The starting design is an antibody Fv directed at a DUF411 domain-containing protein, and it settles into no reliable pose on that target. Every structure and binding outcome here comes from computation, not experiment.

Target sequence, possibly a single domain of the protein: MINKYLKIAVVMLLSPAFANANEHNHADNHDVTPLELIVYKTPTCGCCKKWITHIEDKGIVAHSKDFRNIGNIKTKYGIKPNYRSCHTAVSRNGFAFEGHIPAKFIQQFLSEEHPNAIGLSVPAMPVGSPGMEVDDRFMPYNVLILFKDGTSKVYAKVKTYEEQF

Starting Fv: VH: QVQLVQSGAEVKKPGASVKVSCKASGYTFFGLLLHWVRQAPGQRLEWMGWIDPFDGKTKYSQKFQGRVTITRDTSASTAYMELSSLRSEDTAVYYCAGVSHAFGDSSGFFYWGQGTLVTVSS VL: DIQMTQSPSTLSASVGDRVTITCRASQSIDEYLAWYQQKPGKAPKLLIYDASTLQSGVPSRFSGSGSGTEFTLTISSLQPDDFATYYCQQYDDLPYTFGQGTKVEIK

Predicted structure:
Amino acid sequence: MINKYLKIAVVMLLSPAFANANEHNHADNHDVTPLELIVYKTPTCGCCKKWITHIEDKGIVAHSKDFRNIGNIKTKYGIKPNYRSCHTAVSRNGFAFEGHIPAKFIQQFLSEEHPNAIGLSVPAMPVGSPGMEVDDRFMPYNVLILFKDGTSKVYAKVKTYEEQF
Amino acid sequence: QVQLVQSGAEVKKPGASVKVSCKASGYTFFGLLLHWVRQAPGQRLEWMGWIDPFDGKTKYSQKFQGRVTITRDTSASTAYMELSSLRSEDTAVYYCAGVSHAFGDSSGFFYWGQGTLVTVSS
Amino acid sequence: DIQMTQSPSTLSASVGDRVTITCRASQSIDEYLAWYQQKPGKAPKLLIYDASTLQSGVPSRFSGSGSGTEFTLTISSLQPDDFATYYCQQYDDLPYTFGQGTKVEIK
């Protein structure tokens, strides 16, 4: 399929976009620069596409990068297997957002100071999380903050579908 | 961890169809990409196709196109493989095999069902 | 279709031996190759993916190497649990294809 191109594209695609985005990081006014994420996913991941729609509806600019194997990306950002999901989003300043995280927690996290964090994770694909809607089903889940030392803790508890918005 | 449990062995006559089920238990049916692989006695493994249980999207091996249908029932966390117009050379153990979407739709198979023997006797 | 050719077909070895199994692809598959172990009456078990990455829970005596068209599975010191049939599989292009298998037998 396209696996031959994934390894080359992963290496080559990370540099130019981040360099340009960083030039807009003035101290003047953060409200004029929308949040941007690079979203690493597979080409066929339908729930990933729906999650992208969710974050875009909340004002986040998503730049998807499609690869048939994204395990190398997760390893690069220090995301251990037990915290992994179907996609990995990365902010300009290098935080990772793993899985079907509600946009509001991404926005909240990026407005805070987290010197020891990798970012956030919603492990697996909980039914009812943003982009994982299956009929009226909802599985309560935790949003985890991941730390560089390999530990984690609960950042937010999501008990109902409505709490995601 | 992920467990894949398949339906029991089947004996079929040539020209019939068989439908093998694969129930995902443990954590998430929708987080997997599910493949079907068969192994005839003394032969190598042979890939048949895959399904994404979330949206039902499928891909089939060209060899089986027109005879294989892969489906799923989201309420039962179960995928199905149906093979029609059975011949004696379709006698094989049929496996469902899974991989987390985190590894993509082109990867090795991390989870395997126990296999379903289908015997086609003339 | 990408043809996968394993050698040897059968290999006799003793506990403690270093065992090497090779897999050749009919065209470059980069490192999109997996190795499986299969025992009689059982499903295959993933050992190695992406040519050289050891699956979680697989003993470190197993290792994989290679890229392009030539790949090797090595068992550094064969154990009694390792007598089985081994298959390589490419996942670079559809249809995914498997090698013929290598049966590792007790000498």

Binder residues carry H: or L: for the heavy or light chain, and target residues have no prefix. Numbering is sequential along each chain and follows no antibody scheme. Each design is compared with the parent sequence, the best one so far.

Design 1 makes L:Y91K in CDR-L3, where the tyrosine has no assignable contacts. Provided the lysine is present, the binder's predicted hold on the target loosens. The pose stays uncertain, so no contact explains the loss.

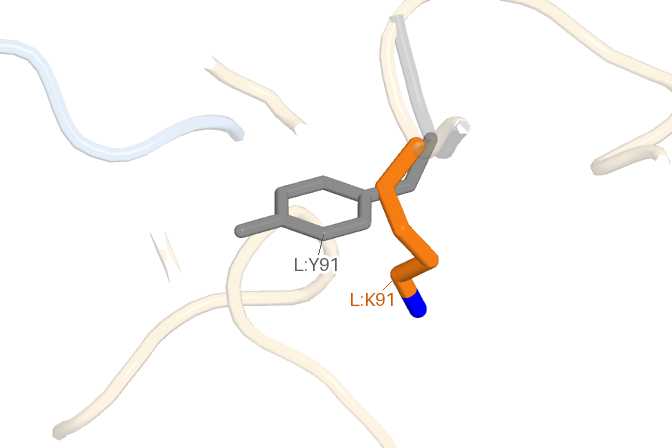
L:Y91K, with the old binder laid onto the new pose and no target residue near enough to draw; close-ups show old side chains in gray, new ones in orange and target residues in blue. These views use one predicted model apiece and draw its polar contacts as dashes; a bond that most other predictions lack is treated as absent in the text.

Design 2 combines H:A102Y/H:S106H in CDR-H3 with L:D93N in CDR-L3, again with no known contacts to lose. If these mutations go ahead, the parent sequence is expected to remain the better binder. There is still no dependable pose, and no single mutation can be blamed.

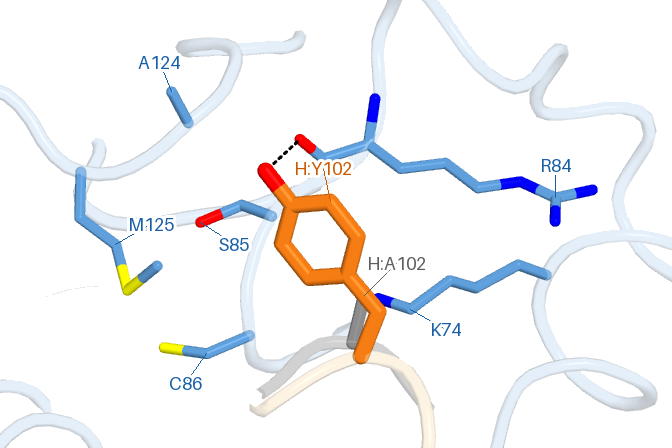
H:A102Y with target K74, R84, S85, C86, A124 and M125.

Design 3 pairs H:D52E in CDR-H2 with H:A102S/H:S106A in CDR-H3, none of which has an established partner. With these mutations, the binder likely ranks far above the parent sequence. A defined pose appears: H:E52 grazes T44 and G46, H:S102 lies lightly against I70, G71, K74 and R84 through C86, and H:A106 packs against R68. Small side chains may let CDR-H3 fit between these target segments, though no mutation is tested alone. All three are carried forward.

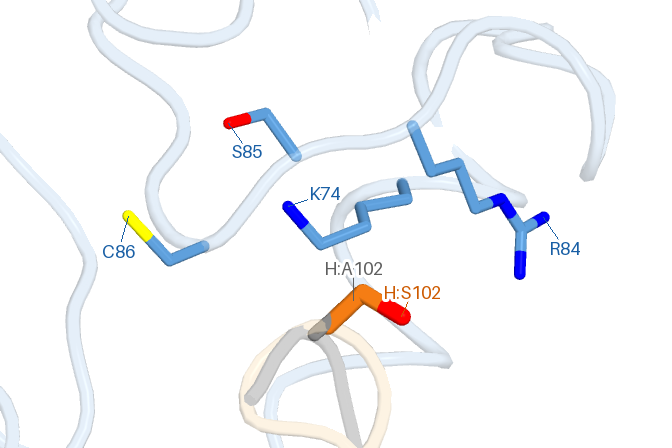
H:A102S with target K74, R84, S85 and C86.

Design 4 makes H:F103Q in CDR-H3, whose backbone hydrogen-bonds to the backbones of I70 and G71, where a target loop enters a helix. The computed verdict is that the mutation stabilizes binding. Glutamine keeps the same bonds, so the contacts do not explain the gain, although a polar side chain may suit these surroundings better than an aromatic ring. H:F103Q joins the parent sequence.

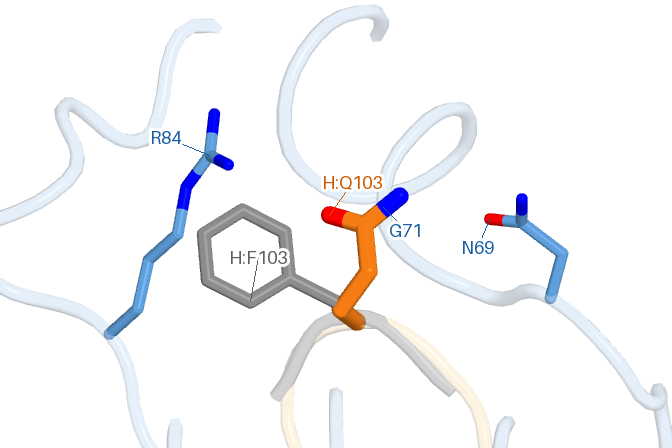
H:F103Q with target N69, G71 and R84.

Design 5 makes L:D92T in CDR-L3, where the aspartate forms a salt bridge with R68. For this variant, predicted affinity holds roughly steady. Threonine reaches R68 through a backbone hydrogen bond instead, which suggests that the charge here is dispensable. The parent sequence keeps its aspartate.

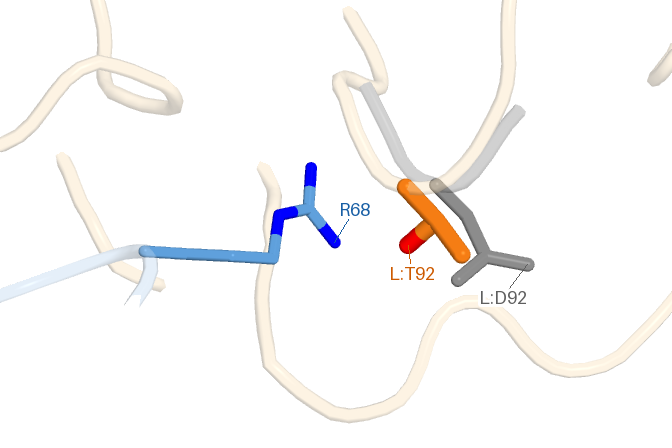
L:D92T with target R68.

Design 6 makes H:S102N, replacing the serine that lightly touches I70, G71, K74 and R84 through C86. With asparagine present, the modelled hold on the target loosens sharply. H:N102 packs against S85, but its neighbors suffer: H:H101 loses its hydrogen bond to T42, H:Q103 its backbone bond to G71, and H:D105 its packing on T42. The larger side chain probably pushes CDR-H3 out of place, a reading consistent with the tyrosine in design 2.

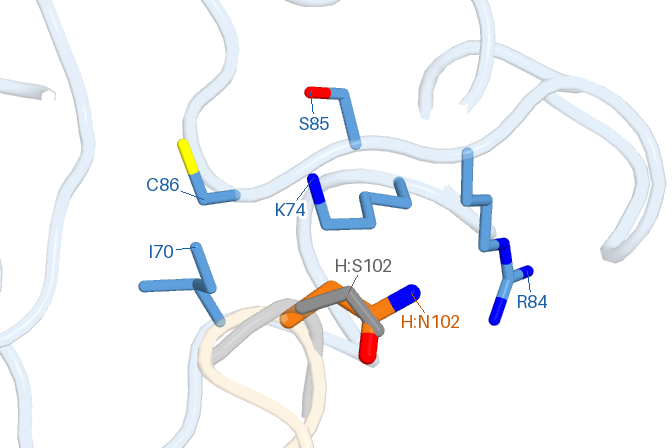
H:S102N with target I70, K74, R84, S85 and C86.

Design 7 combines H:F30L/H:H101G/H:S102I. In CDR-H1, H:F30 rests on the hydrophobic V127, M132 and V134. In CDR-H3, H:H101 hydrogen-bonds to T42 and packs against T44, C45 and C86, while H:S102 makes the light contacts just described. If these mutations go ahead, the parent sequence is predicted to be by far the better binder. The pose becomes unreliable. Removing two well-packed rings and enlarging position 102 could each contribute, and their effects cannot be separated.

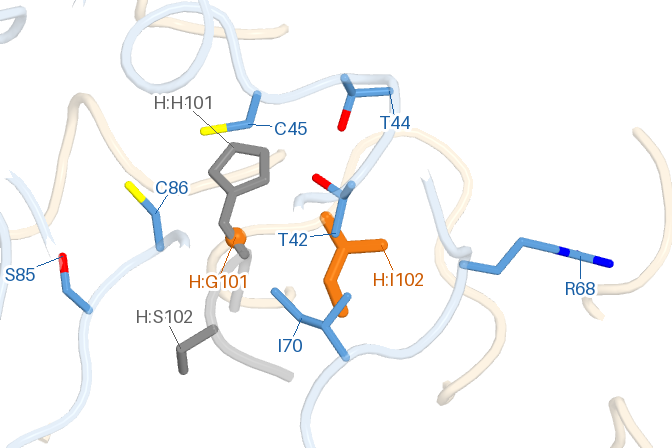
H:H101G/H:S102I, with the variant laid onto the earlier pose, beside target T42, T44, C45, R68, I70, S85 and C86.

Design 8 makes H:K57D in CDR-H2, where the lysine has no persistent target contact. With aspartate, the binder likely ranks below the parent sequence. The new residue finds no lasting partner either. An acid might seem a good match for nearby K49, but no stable salt bridge forms, and the contacts leave the decline unexplained.

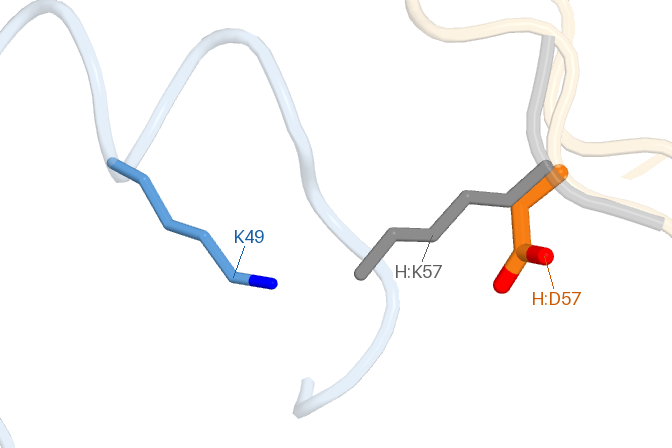
H:K57D with target K49.

Design 9 makes H:F54R in CDR-H2, where the ring packs against G46, C47 and K50 in a target helix and against M132 in a loop. The computed verdict is strongly destabilizing for binding. The Fv no longer has a well-defined pose. Arginine probably cannot replace the ring's nonpolar packing, and it would bring positive charge close to K50.

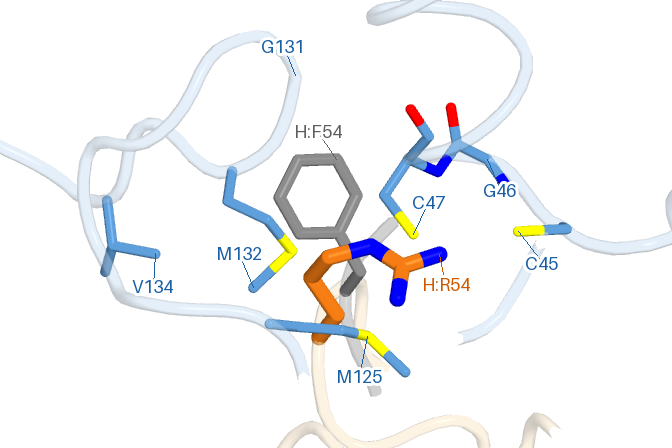
H:F54R with target C45, G46, C47, M125, G131, M132 and V134.

Design 10 returns to CDR-L3 with L:Y91L, at a tyrosine whose backbone now hydrogen-bonds to R68. For this variant, predicted affinity improves. Leucine keeps that bond, while L:Y96 gains a hydrogen bond to R68 and H:S102 now packs against K74. The benefit looks indirect: a smaller nonpolar side chain may help the neighboring loops settle, as the charged lysine of design 1 apparently does not in its different background. L:Y91L is carried forward.

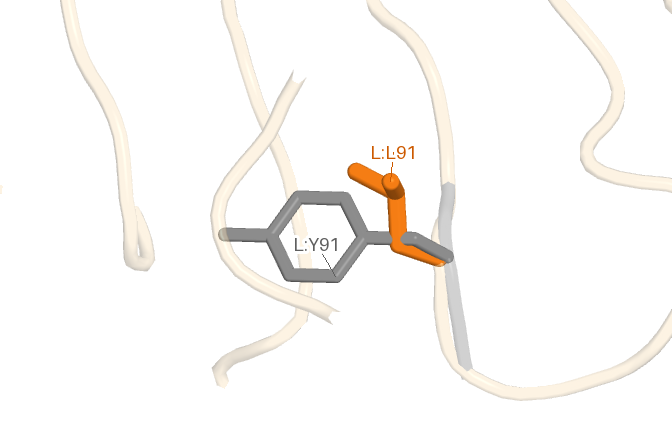
L:Y91L, with the old binder laid onto the new pose and no target residue near enough to draw.

Design 11 makes H:P53L in CDR-H2, at a proline with no consistent target contact. Provided leucine is present, the predicted hold stays about the same. Leucine also stays clear of the target, which probably explains the tolerance, and the mutation is not kept.

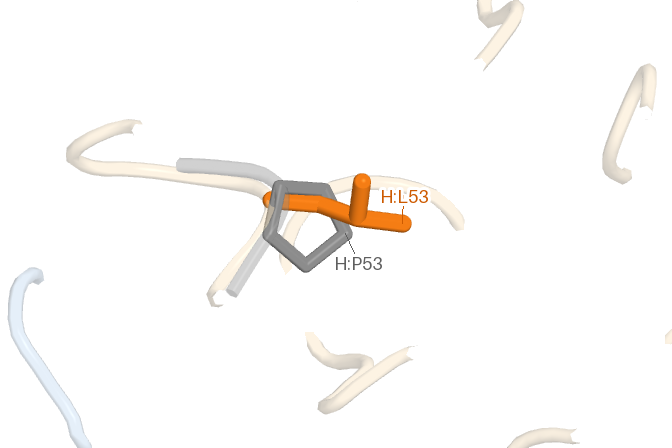
H:P53L, with no target residue near enough to draw.

Design 12 makes L:E31D in CDR-L1, where the glutamate has no regular partner. If it goes ahead, the parent sequence is expected to be roughly matched as a binder. The shorter acid keeps the charge and likewise forms no lasting contact, so the parent sequence stands.

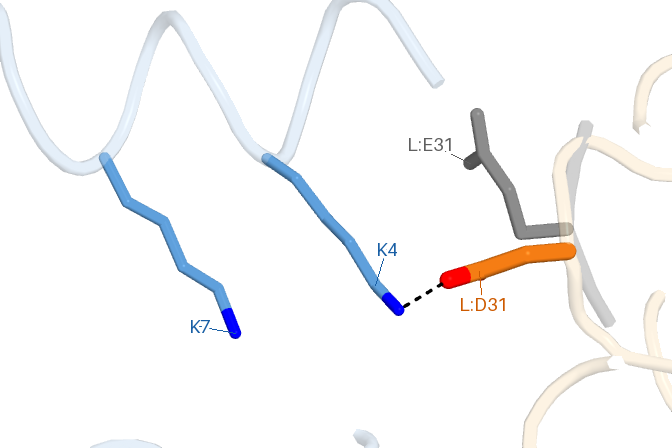
L:E31D with target K4 and K7.

Design 13 makes H:F110E in CDR-H3, at a ring that does not steadily engage the target. With glutamate, the binder likely ranks alongside the parent sequence. The acid makes no stable contact either, suggesting that this position lies outside the interface. The phenylalanine stays.

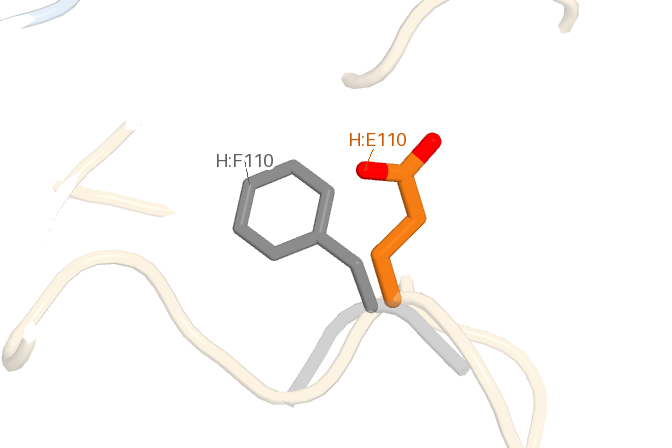
H:F110E, with no target residue near enough to draw.

Design 14 combines H:S100P in CDR-H3 with L:D30E/L:D93E in CDR-L1 and CDR-L3, all at residues without sustained target contact. The computed verdict is about neutral for binding. L:E30 just brushes N3, the other two remain unengaged, and H:S102 loses its packing on K74. These shifts may be minor or may offset one another, and none of the mutations is kept.

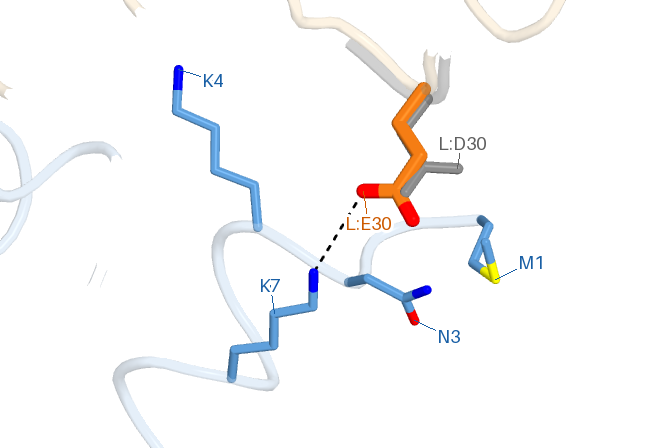
L:D30E with target M1, N3, K4 and K7.

Design 15 makes H:L33D in CDR-H1, where the leucine only skims T44. For this variant, predicted affinity declines steeply. Aspartate skims T44 too, so the contacts do not account for the drop. The leucine may support the surrounding binding loops, a role that a poorly solvated charge would fill badly.

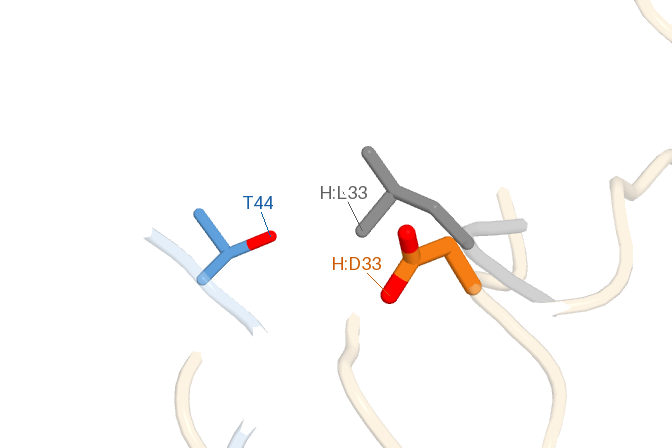
H:L33D with target T44.

The best design overall is design 10, carrying H:D52E/H:A102S/H:F103Q/H:S106A/L:Y91L. It is predicted to bind far better than the starting Fv, with a confidently modelled interface.

Its sequence: VH: QVQLVQSGAEVKKPGASVKVSCKASGYTFFGLLLHWVRQAPGQRLEWMGWIEPFDGKTKYSQKFQGRVTITRDTSASTAYMELSSLRSEDTAVYYCAGVSHSQGDASGFFYWGQGTLVTVSS VL: DIQMTQSPSTLSASVGDRVTITCRASQSIDEYLAWYQQKPGKAPKLLIYDASTLQSGVPSRFSGSGSGTEFTLTISSLQPDDFATYYCQQLDDLPYTFGQGTKVEIK

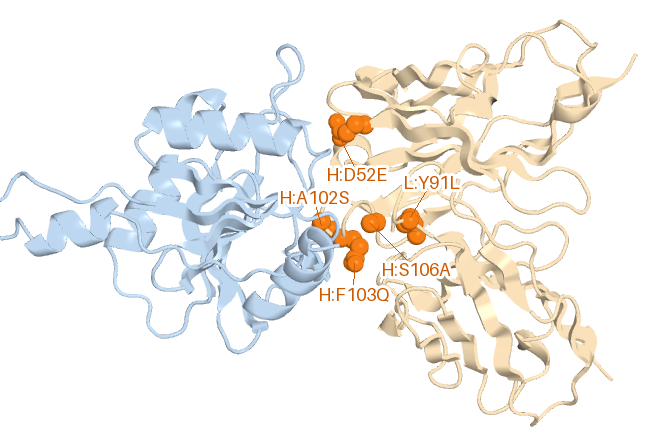
The whole final complex, with the target in pale blue, the binder in pale orange and side chains that differ from the start as orange spheres.

The predictions favor a binder that meets this target with aromatic packing on one side and hydrogen bonds on the other. H:F54 covers G46, C47, K50 and M132, H:F30 and H:Y27 cover the hydrophobic stretch from V127 to M139, and H:W50 and H:H101 rest on T44, with the histidine also bonding to T42. Of these rings, only H:F54 is tested alone.

The polar side centers on R68 through G71. R68 takes a salt bridge from H:D105, packing from H:A106, and hydrogen bonds from L:Y96 and the backbones of L:L91 and L:D92. N69 bonds to H:A106, H:S107 and L:D50, while I70 and G71 pair with the backbone of H:Q103. Here the predictions favor a small residue at H:102, glutamine over phenylalanine at H:103, and leucine over tyrosine at L:91.

They disfavor anything larger than serine tried at H:102, arginine at H:54, lysine at L:91, and aspartate at H:33 or H:57, even though H:K57 sits near the like-charged K49. The mutations tried at H:53, H:110, L:31 and L:92 are tolerated but offer no predicted gain.